# Mutational analysis of a minibinder against a Bacillaceae response regulator

The target was a DNA-binding response regulator from Bacillaceae, and its binding site comprised helices and adjoining loops.

Target sequence: MIKVIVVDDEYIVRKGLIATINWGKYNMEVVADAANGVKGWEQFLEHTPEVVITDIVMPEMNGIELAREIKQEAPHTKILLLSCHRDFEYAQEGIKLGASGYIVKTAFQDDEFEEYLAAFAKEIEREKAENPPHIYQKVGHDAWPEPIQKAVQLITKDLSKSHSSADIAYEVGLSRSHFSTLFKKSVGESFSDFTEKLKLTAACELLESTSFTLQEIGEKIGIQDGKYLSKWFKKCTGETPSEYRQTKRRMESNNFPPLA

Starting 91-residue minibinder: SEIERWIEELEKYLERIVRKAKEREYSTSFFKIMVRYLMQETDAALEKVWFADEDDEESENRLKALMRQLSRLDRRAEANPNDNYDEVLNL

A model of the two together, with the target as the first chain:
């Protein structure tokens, strides 16, 4: 796991980057963040990250000074500098220090940022192909009767649709009662329980890998009421969706500092 | 109350990022990152209200209104990747 720290004097920028970027796609984890270069340096020494993302203009110790300290201590650390403007002098200084990248916030694009992360991950670690879909790993079984395999394929193809057992039974050519009996015998649980577990697995994956809101997740899994979704998810997992996401992303909710 | 303070902080941060966007300090993609964070925090605040022992319909309605505002900004920022903030901010 590649360790990352984020250093920026703007609280909302630090938390926004941590919360919205799919760090796991690059085998990365943000292990700390800091509001200035001095605290950024302390976090660097404590965590020994392989990647540092830092703003340039910050109080006490600026991002260039921080980058200089890091490069002296650990020359192979990947440093991505962020700036509010195309400051030619800062760009030149970053190049001289050996910064690994430079992005201007006024020209920031997701694909450019992710290209840097992908390049850093390749230089630090060699990653394998994308993970296979978790749903197929957990639900597919070639020993099941063909109608049951087809039923599972139909519901996993689009979780957002309401799939009644009657509709699925019709689609696979069985009576409602025959489908229910065969499904439970083959799969080991009712169609309703199986469908619920698929939706739970999809919700967990979306919470881990996206910045989707409760409404957006609900639309993907066919539970459009955010209040119901949150209560359902807590009933199934013991945590609300936001608590689950915080635990998996090591992020604190509702911890706003006073505005400057 | 704790939830009222949380809502006030969310509203203050939204005002701050909108002001910085009006001053052209961010690309629309960077602005969207911060909007998305505030949307997640608004969901967390809604959950706190939903799981409270007593109903707090006023806070729930206020948070839902905030989420609608954030969602509009998010959609407009997504639709305007070339930093057309007049359309994103409805100026």
């Amino acid at each position: 796991m590649i360790k990352v720290i984020v250093v920026d004097d703007e609280y909302i920028v630090r938390k926004g980057l941590i919360a919205t970027i799919n760090w796991g796609k690059y085998n990365m984890e943000v292990v700390a963040d800091a509001a200035n270069g001095v605290k950024g340096w302390e976090q660097f020494l404590e965590h020994t990250p392989e990647v540092v993302i830092t703003d340039i203009v910050m109080p006490e110790m600026n991002g260039i000074e921080l980058a200089r300290e890091i490069k002296q201590e650990a020359p192979h650390t990947k440093i991505l500098l962020l700036s509010c403007h195309r400051d030619f002098e800062y760009a030149q200084e970053g190049i001289k220090l050996g910064a690994s990248g430079y992005i201007v916030k006024t020209a920031f694009q997701d694909d450019e940022f992710e290209e840097y992360l992908a390049a850093f991950a390749k230089e630090i670690e060699r990653e394998k192909a994308e993970n296979p879909p978790h749903i197929y790993q957990k639900v597919g079984h070639d020993a099941w009767p063909e109608p049951i395999q087809k039923a599972v394929q139909l519901i996993t193809k689009d979780l957002s649709k309401s799939h009644s057992s009657a509709d699925i039974a019709y689609e696979v050519g069985l009576s409602r009662s025959h489908f229910s009996t065969l499904f439970k015998k083959s799969v080991g649980e009712s169609f309703s329980d199986f469908t619920e577990k698929l939706k739970l697995t999809a919700a967990c994956e979306l919470l881990e890998s996206t910045s989707f809101t409760l409404q957006e997740i609900g639309e993907k899994i066919g539970i459009q009421d955010g209040k119901y979704l949150s209560k359902w998810f807590k009933k199934c997992t013991g945590e609300t969706p936001s608590e689950y996401r915080q635990t998996k992303r090591r992020m604190e909710s509702n911890n706003f500092p006073p505005l400057a | 109350s704790e939830i009222e303070r949380w809502i006030e902080e969310l509203e203050k941060y939204l005002e701050r990022i909108v002001r910085k966007a009006k001053e052209r300090e961010y690309s629309t993609s960077f602005f969207k990152i911060m909007v998305r964070y505030l949307m997640q925090e608004t969901d967390a605040a809604l959950e706190k209200v939903w799981f409270a022992d007593e109903d707090d319909e006023e806070s729930e309605n206020r948070l839902k209104a905030l989420m609608r505002q954030l969602s509009r900004l998010d959609r407009r920022a997504e639709a305007n990747p070339n930093d057309n903030y007049d359309e994103v901010l409805n100026l």

The site included a largely nonpolar helical surface (target I12, V13, G16, L17 and A19), the neighbouring E10, and a loop running from K105 through F108 to Q109. All structures and outcomes were computational predictions, with none determined by assay. Below, residues belong to the binder unless assigned to the target.

## I33F/Y37F

With I33F/Y37F in place, the target was predicted to be engaged about as well as by the starting design, which remained the reference. In helix 2, F33 kept target L17 and F108, exchanging G16 for I21 and D110. F37 retained the tyrosine's contacts, suggesting that the hydroxyl was dispensable.

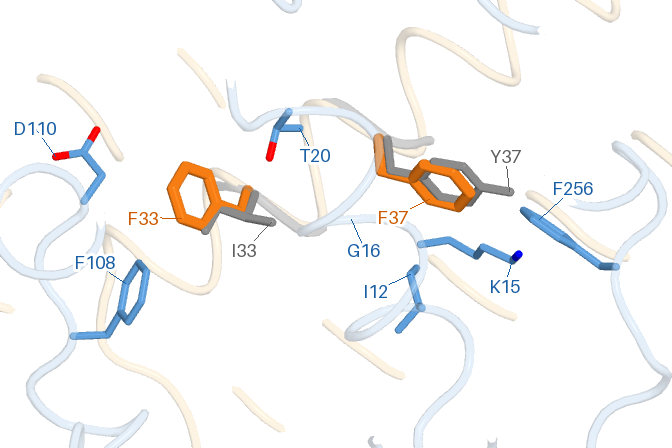
Y37F and I33F near target I12, G16 and F108, with old side chains gray, new ones orange and target residues blue. Throughout, dashed lines are the polar contacts of just the one model drawn; only those that persist from model to model count as bonds in the text.

## E9Y/K12R/I33T/R36H

Predicted binding decreased for E9Y/K12R/I33T/R36H, and the mutant was discarded. In the reference, I33 lay against target G16, L17 and F108, R36 formed a salt bridge with target E216, and E9 and K12 lay by the target's tail. The mutant could not be placed reliably, so a penalty for polar threonine in a nonpolar patch was only one possible cause.

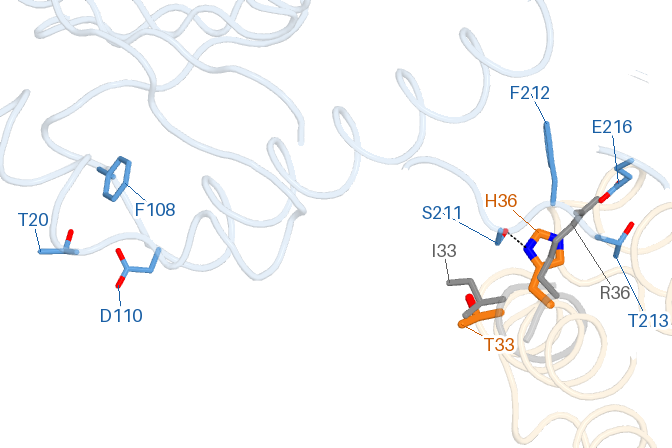
I33T and R36H near target T20, F108 and E216.

## R16P/Y37T/F51L/M67V

The expected affinity of R16P/Y37T/F51L/M67V showed a steep decline from the reference, which was retained. Y37 had covered target I12, K15, G16 and A19, while R16, F51 and, marginally, M67 met the target's C-terminal region. No dependable pose emerged, but proline may have disrupted helix 1, and threonine may have been too short to replace Y37.

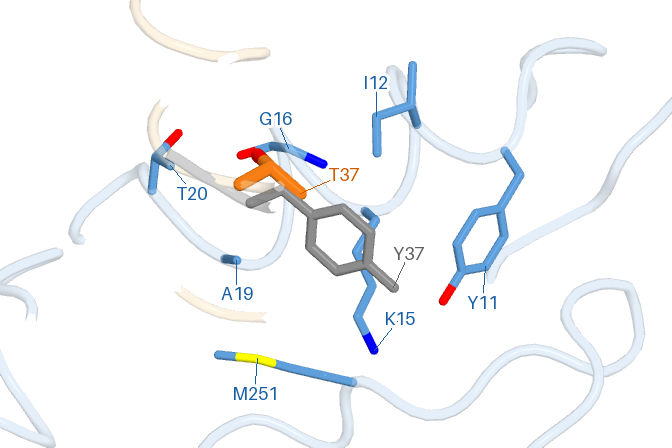
Y37T near target I12, K15, G16 and A19.

## Y13A/L38V/Q40L/A44P

When the binder was modified by Y13A/L38V/Q40L/A44P, its computed affinity fell, and the mutations were dropped. Y13 and L38 had both rested on target I12 and F256, and Q40 had hydrogen-bonded to the backbone of target A19. The new pose was uncertain; lost nonpolar bulk and a proline within helix 2 were both plausible liabilities.

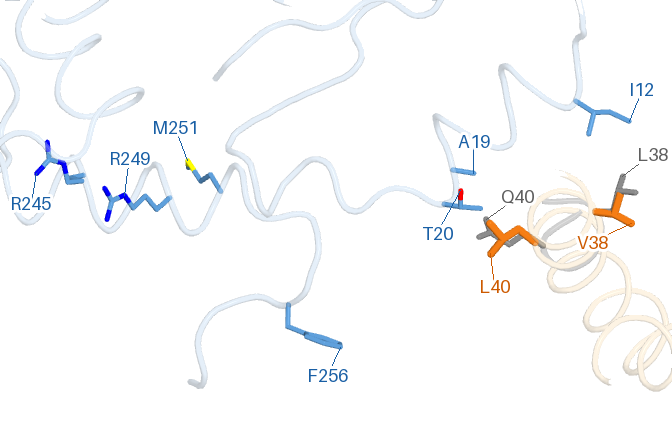
Q40L and L38V near target I12, A19 and F256.

## Y13H/F30Y

The Y13H/F30Y complex was predicted to be less tight than that of the reference, which stayed in place. Y13 had contacted target Y11 and I12, while F30 sat among target V13, K105 and F108. Both mutations added polarity at largely nonpolar contacts, although neither was tested alone and the mutant's placement was unresolved.

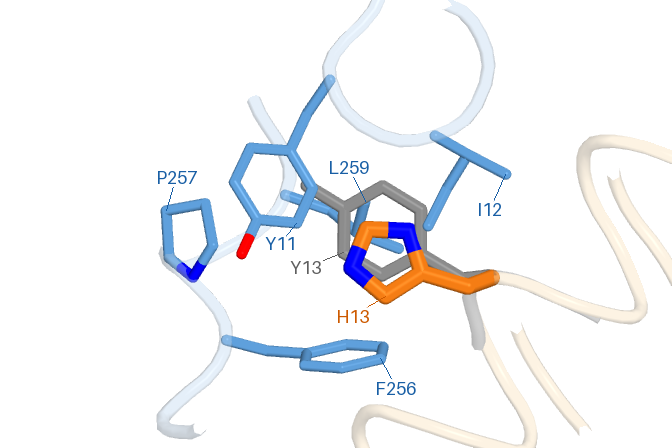
Y13H near target Y11, I12 and F256.

## E25F/Y37K/E47A/P81K

With E25F/Y37K/E47A/P81K, modelled engagement roughly matched the reference, which was kept. K37 still lay along target I12, K15 and G16, presumably through its aliphatic stem, and F25 remained peripheral. A47 lost the hydrogen bonds to target T240 and S242, whereas loop residue K81 gained a salt bridge to target D110. These changes may have cancelled, or each mattered little.

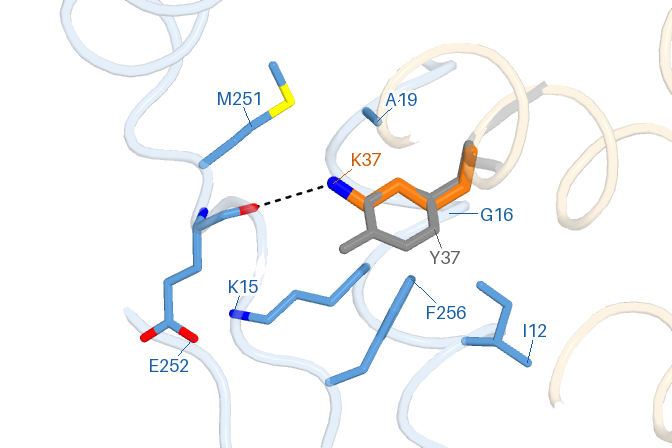
Y37K near target I12, K15 and G16.

## F30M

Essentially no change in binding was predicted for F30M, and it was not adopted. Methionine preserved contact with target V13 and F108 but not K105, whose backbone also lost a hydrogen bond from S27. A flexible nonpolar side chain apparently sufficed in place of the ring.

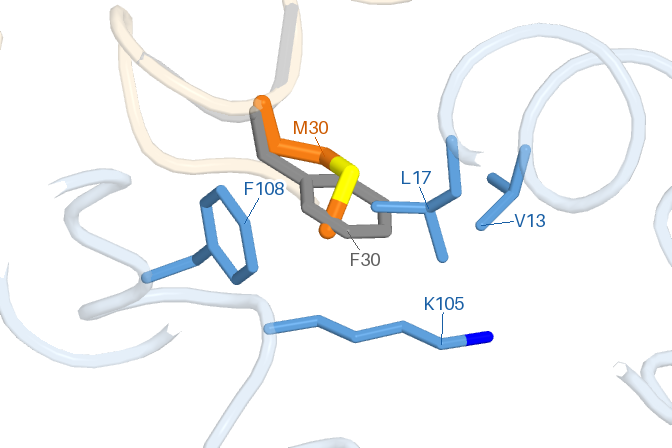
F30M near target V13, L17, K105 and F108.

## W50D

Computed affinity improved with W50D, which became the reference. In helix 2, W50 had leaned on target L214, G226, K227 and S230, whereas aspartate made no persistent contact. The binder shifted, giving up contacts with the target's tail and gaining a salt bridge from K32 to target D110. Removing the bulky ring may have favored a better placement on the main site.

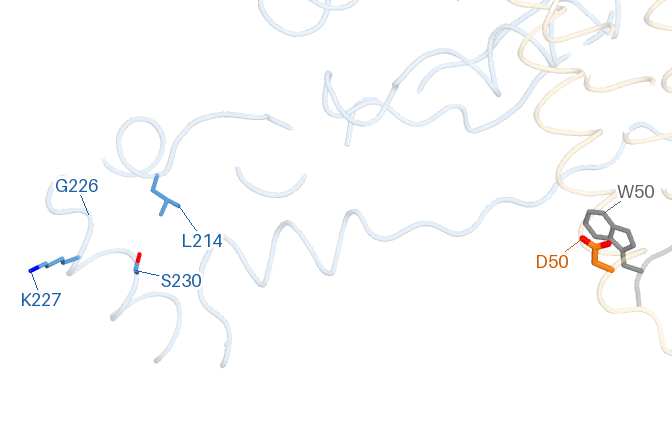
W50D near target L214, G226, K227 and S230.

## R5F/Y13F/I33V/E78D

Modification by R5F/Y13F/I33V/E78D lowered the expected affinity, leaving the reference unchanged. F13 kept target Y11 and I12, position 5 stayed off the interface, and D78 no longer placed a like charge beside target D110. The shorter V33 lost target F108, a likely cause that this mutant did not isolate.

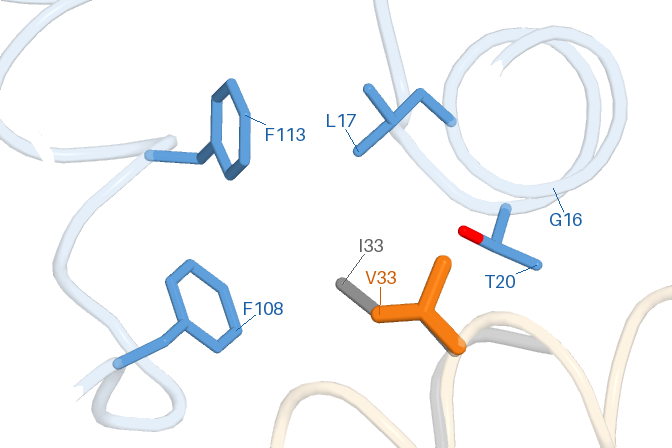
I33V near target G16, L17 and F108.

## F30L/N84D

The F30L/N84D mutant formed a tighter predicted complex and replaced the reference. L30 kept target K105 and F108 but released V13, while loop residue 84 remained out of contact. The pose shifted, adding hydrogen bonds from S29 to the target D110 backbone and from Y37 to target Y11, but breaking the K32 salt bridge. The gain may have reflected this rearrangement more than leucine's own packing.

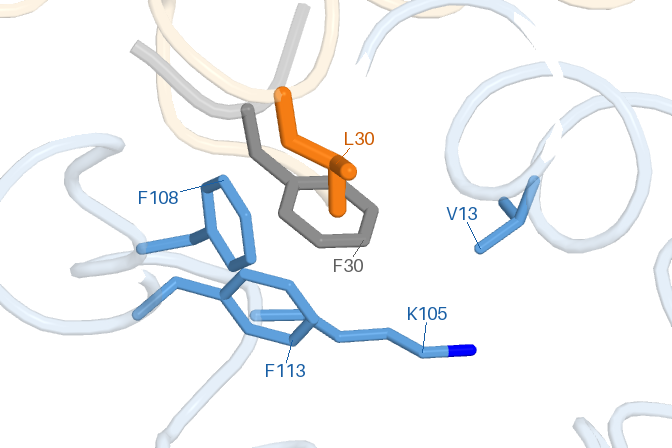
F30L near target V13, K105 and F108.

## R16Y/K32R/I33L/E47R

With R16Y/K32R/I33L/E47R in place, predicted engagement surpassed the reference, and the mutations were carried forward. Unlike the arginine it replaced, Y16 in helix 1 reached target I12 and hydrogen-bonded to target E10, which lost its salt bridge with K20. L38 regained target I12, L33 retained only target F108, and neither new arginine made lasting contact. Tyrosine's combination of ring and hydroxyl offered a plausible, unproven explanation.

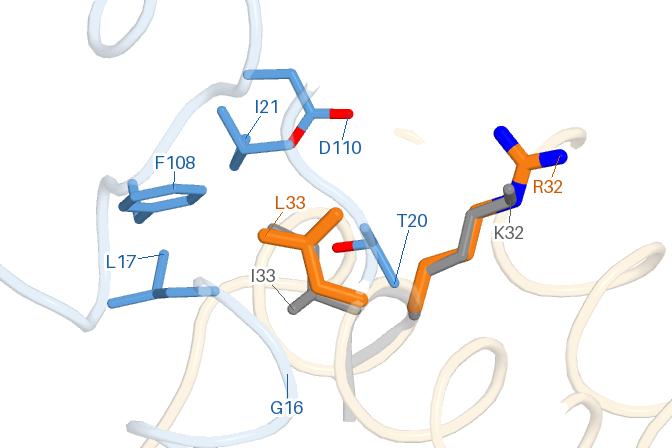
I33L and K32R near target L17, F108 and D110.

## K20Y/S29F/L30F/Q40D

A large decrease in binding was computed for K20Y/S29F/L30F/Q40D, which was set aside. F29 reached target F113 but forfeited serine's hydrogen bond to the target D110 backbone. Y20 bonded to target E10, while Y16 and Y26 lost their bonds to it. F30 recovered target V13, and D40 made no stable contact. The added aromatic packing apparently failed to offset the disturbed polar interactions.

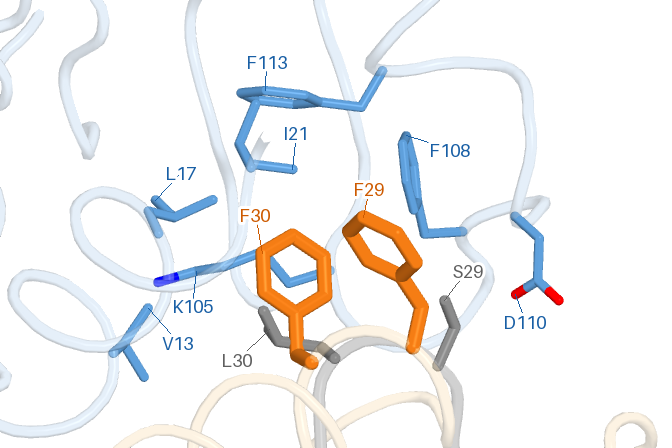
S29F and L30F near target V13, F108, D110 and F113.

## K22E/D50W

Modelled affinity for K22E/D50W declined from the reference, which was retained. Neither position contacted the target consistently before or after, so contacts did not explain the result. It agreed with the earlier benefit of W50D, although K22E was also present.

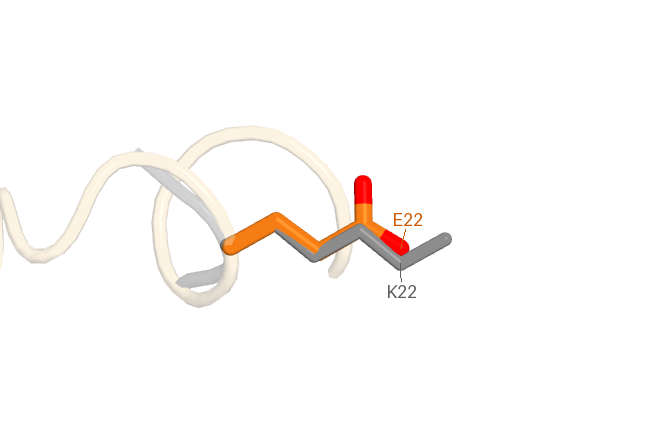
K22E, with no target residue near enough to be drawn.

## L30K/R36T

On modification by L30K/R36T, predicted affinity fell sharply, and the mutant was rejected. L30 had lain against target K105 and F108, whereas R36 only grazed target T20. No trustworthy pose was obtained, but burying a positive charge beside target K105 would probably have been costly.

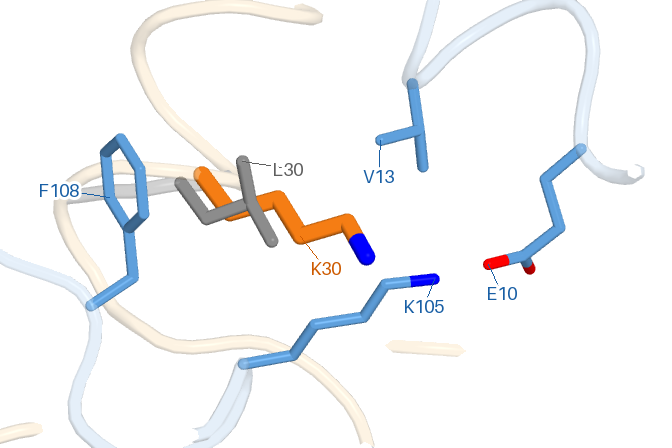
L30K overlaid on the reference pose, near target V13, K105 and F108.

## L10I/K22E/E23R/L30F

The L10I/K22E/E23R/L30F complex was predicted to be tighter than that of the reference, and the mutations were kept. F30 regained target V13 alongside K105 and F108, L33 reached target L17, and K20 restored its salt bridge to target E10. The mutated helix 1 residues made no sustained contact, which pointed to F30 without isolating it. Since F30L had also accompanied a gain, the preference probably depended on context.

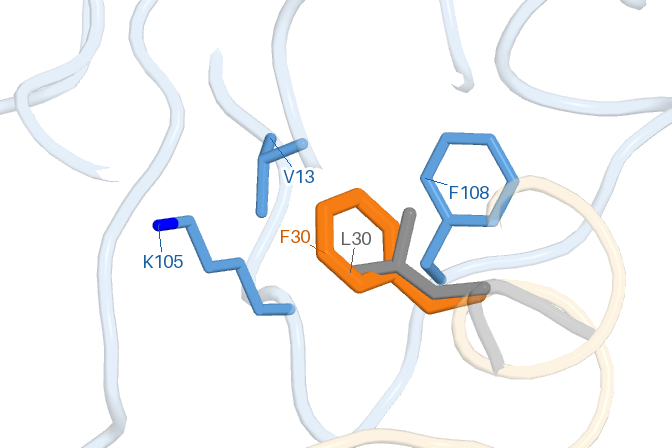
L30F near target V13, K105 and F108.

## The combined mutations: L10I/R16Y/K22E/E23R/K32R/I33L/E47R/W50D/N84D

This last mutant was the best overall, with a confidently modelled interface and far better predicted binding than the start.

Final sequence: SEIERWIEEIEKYLEYIVRKAERREYSTSFFRLMVRYLMQETDAALRKVDFADEDDEESENRLKALMRQLSRLDRRAEANPNDDYDEVLNL

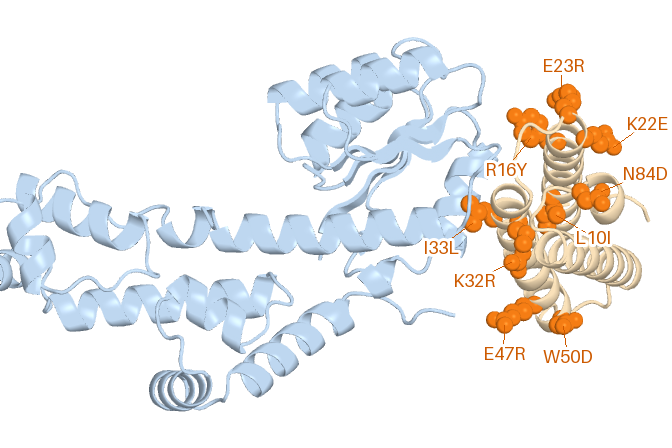
The final complex, with the target pale blue, the binder pale orange and side chains differing from the start as orange spheres.

The predictions favored nonpolar coverage of target I12 by Y13, Y16, I17, M34, Y37 and L38, and of target F108 by positions 30 and 33. Position 30 accepted phenylalanine, leucine or methionine, and position 33 isoleucine, leucine or phenylalanine. Position 37 tolerated a ring or a long lysine chain. Around this core, they favored polar partners: Y16, K20 and Y26 for target E10, the small S27 and S29 for the target's K105–Q109 loop, and Q40 for the target A19 backbone.

Tryptophan at position 50 was disfavored relative to aspartate, despite its initial contacts. Other features to avoid, inferred only from combined mutations, were helical prolines, polar or charged groups at 30, short side chains at 33, and aromatic replacements of K20 and S29.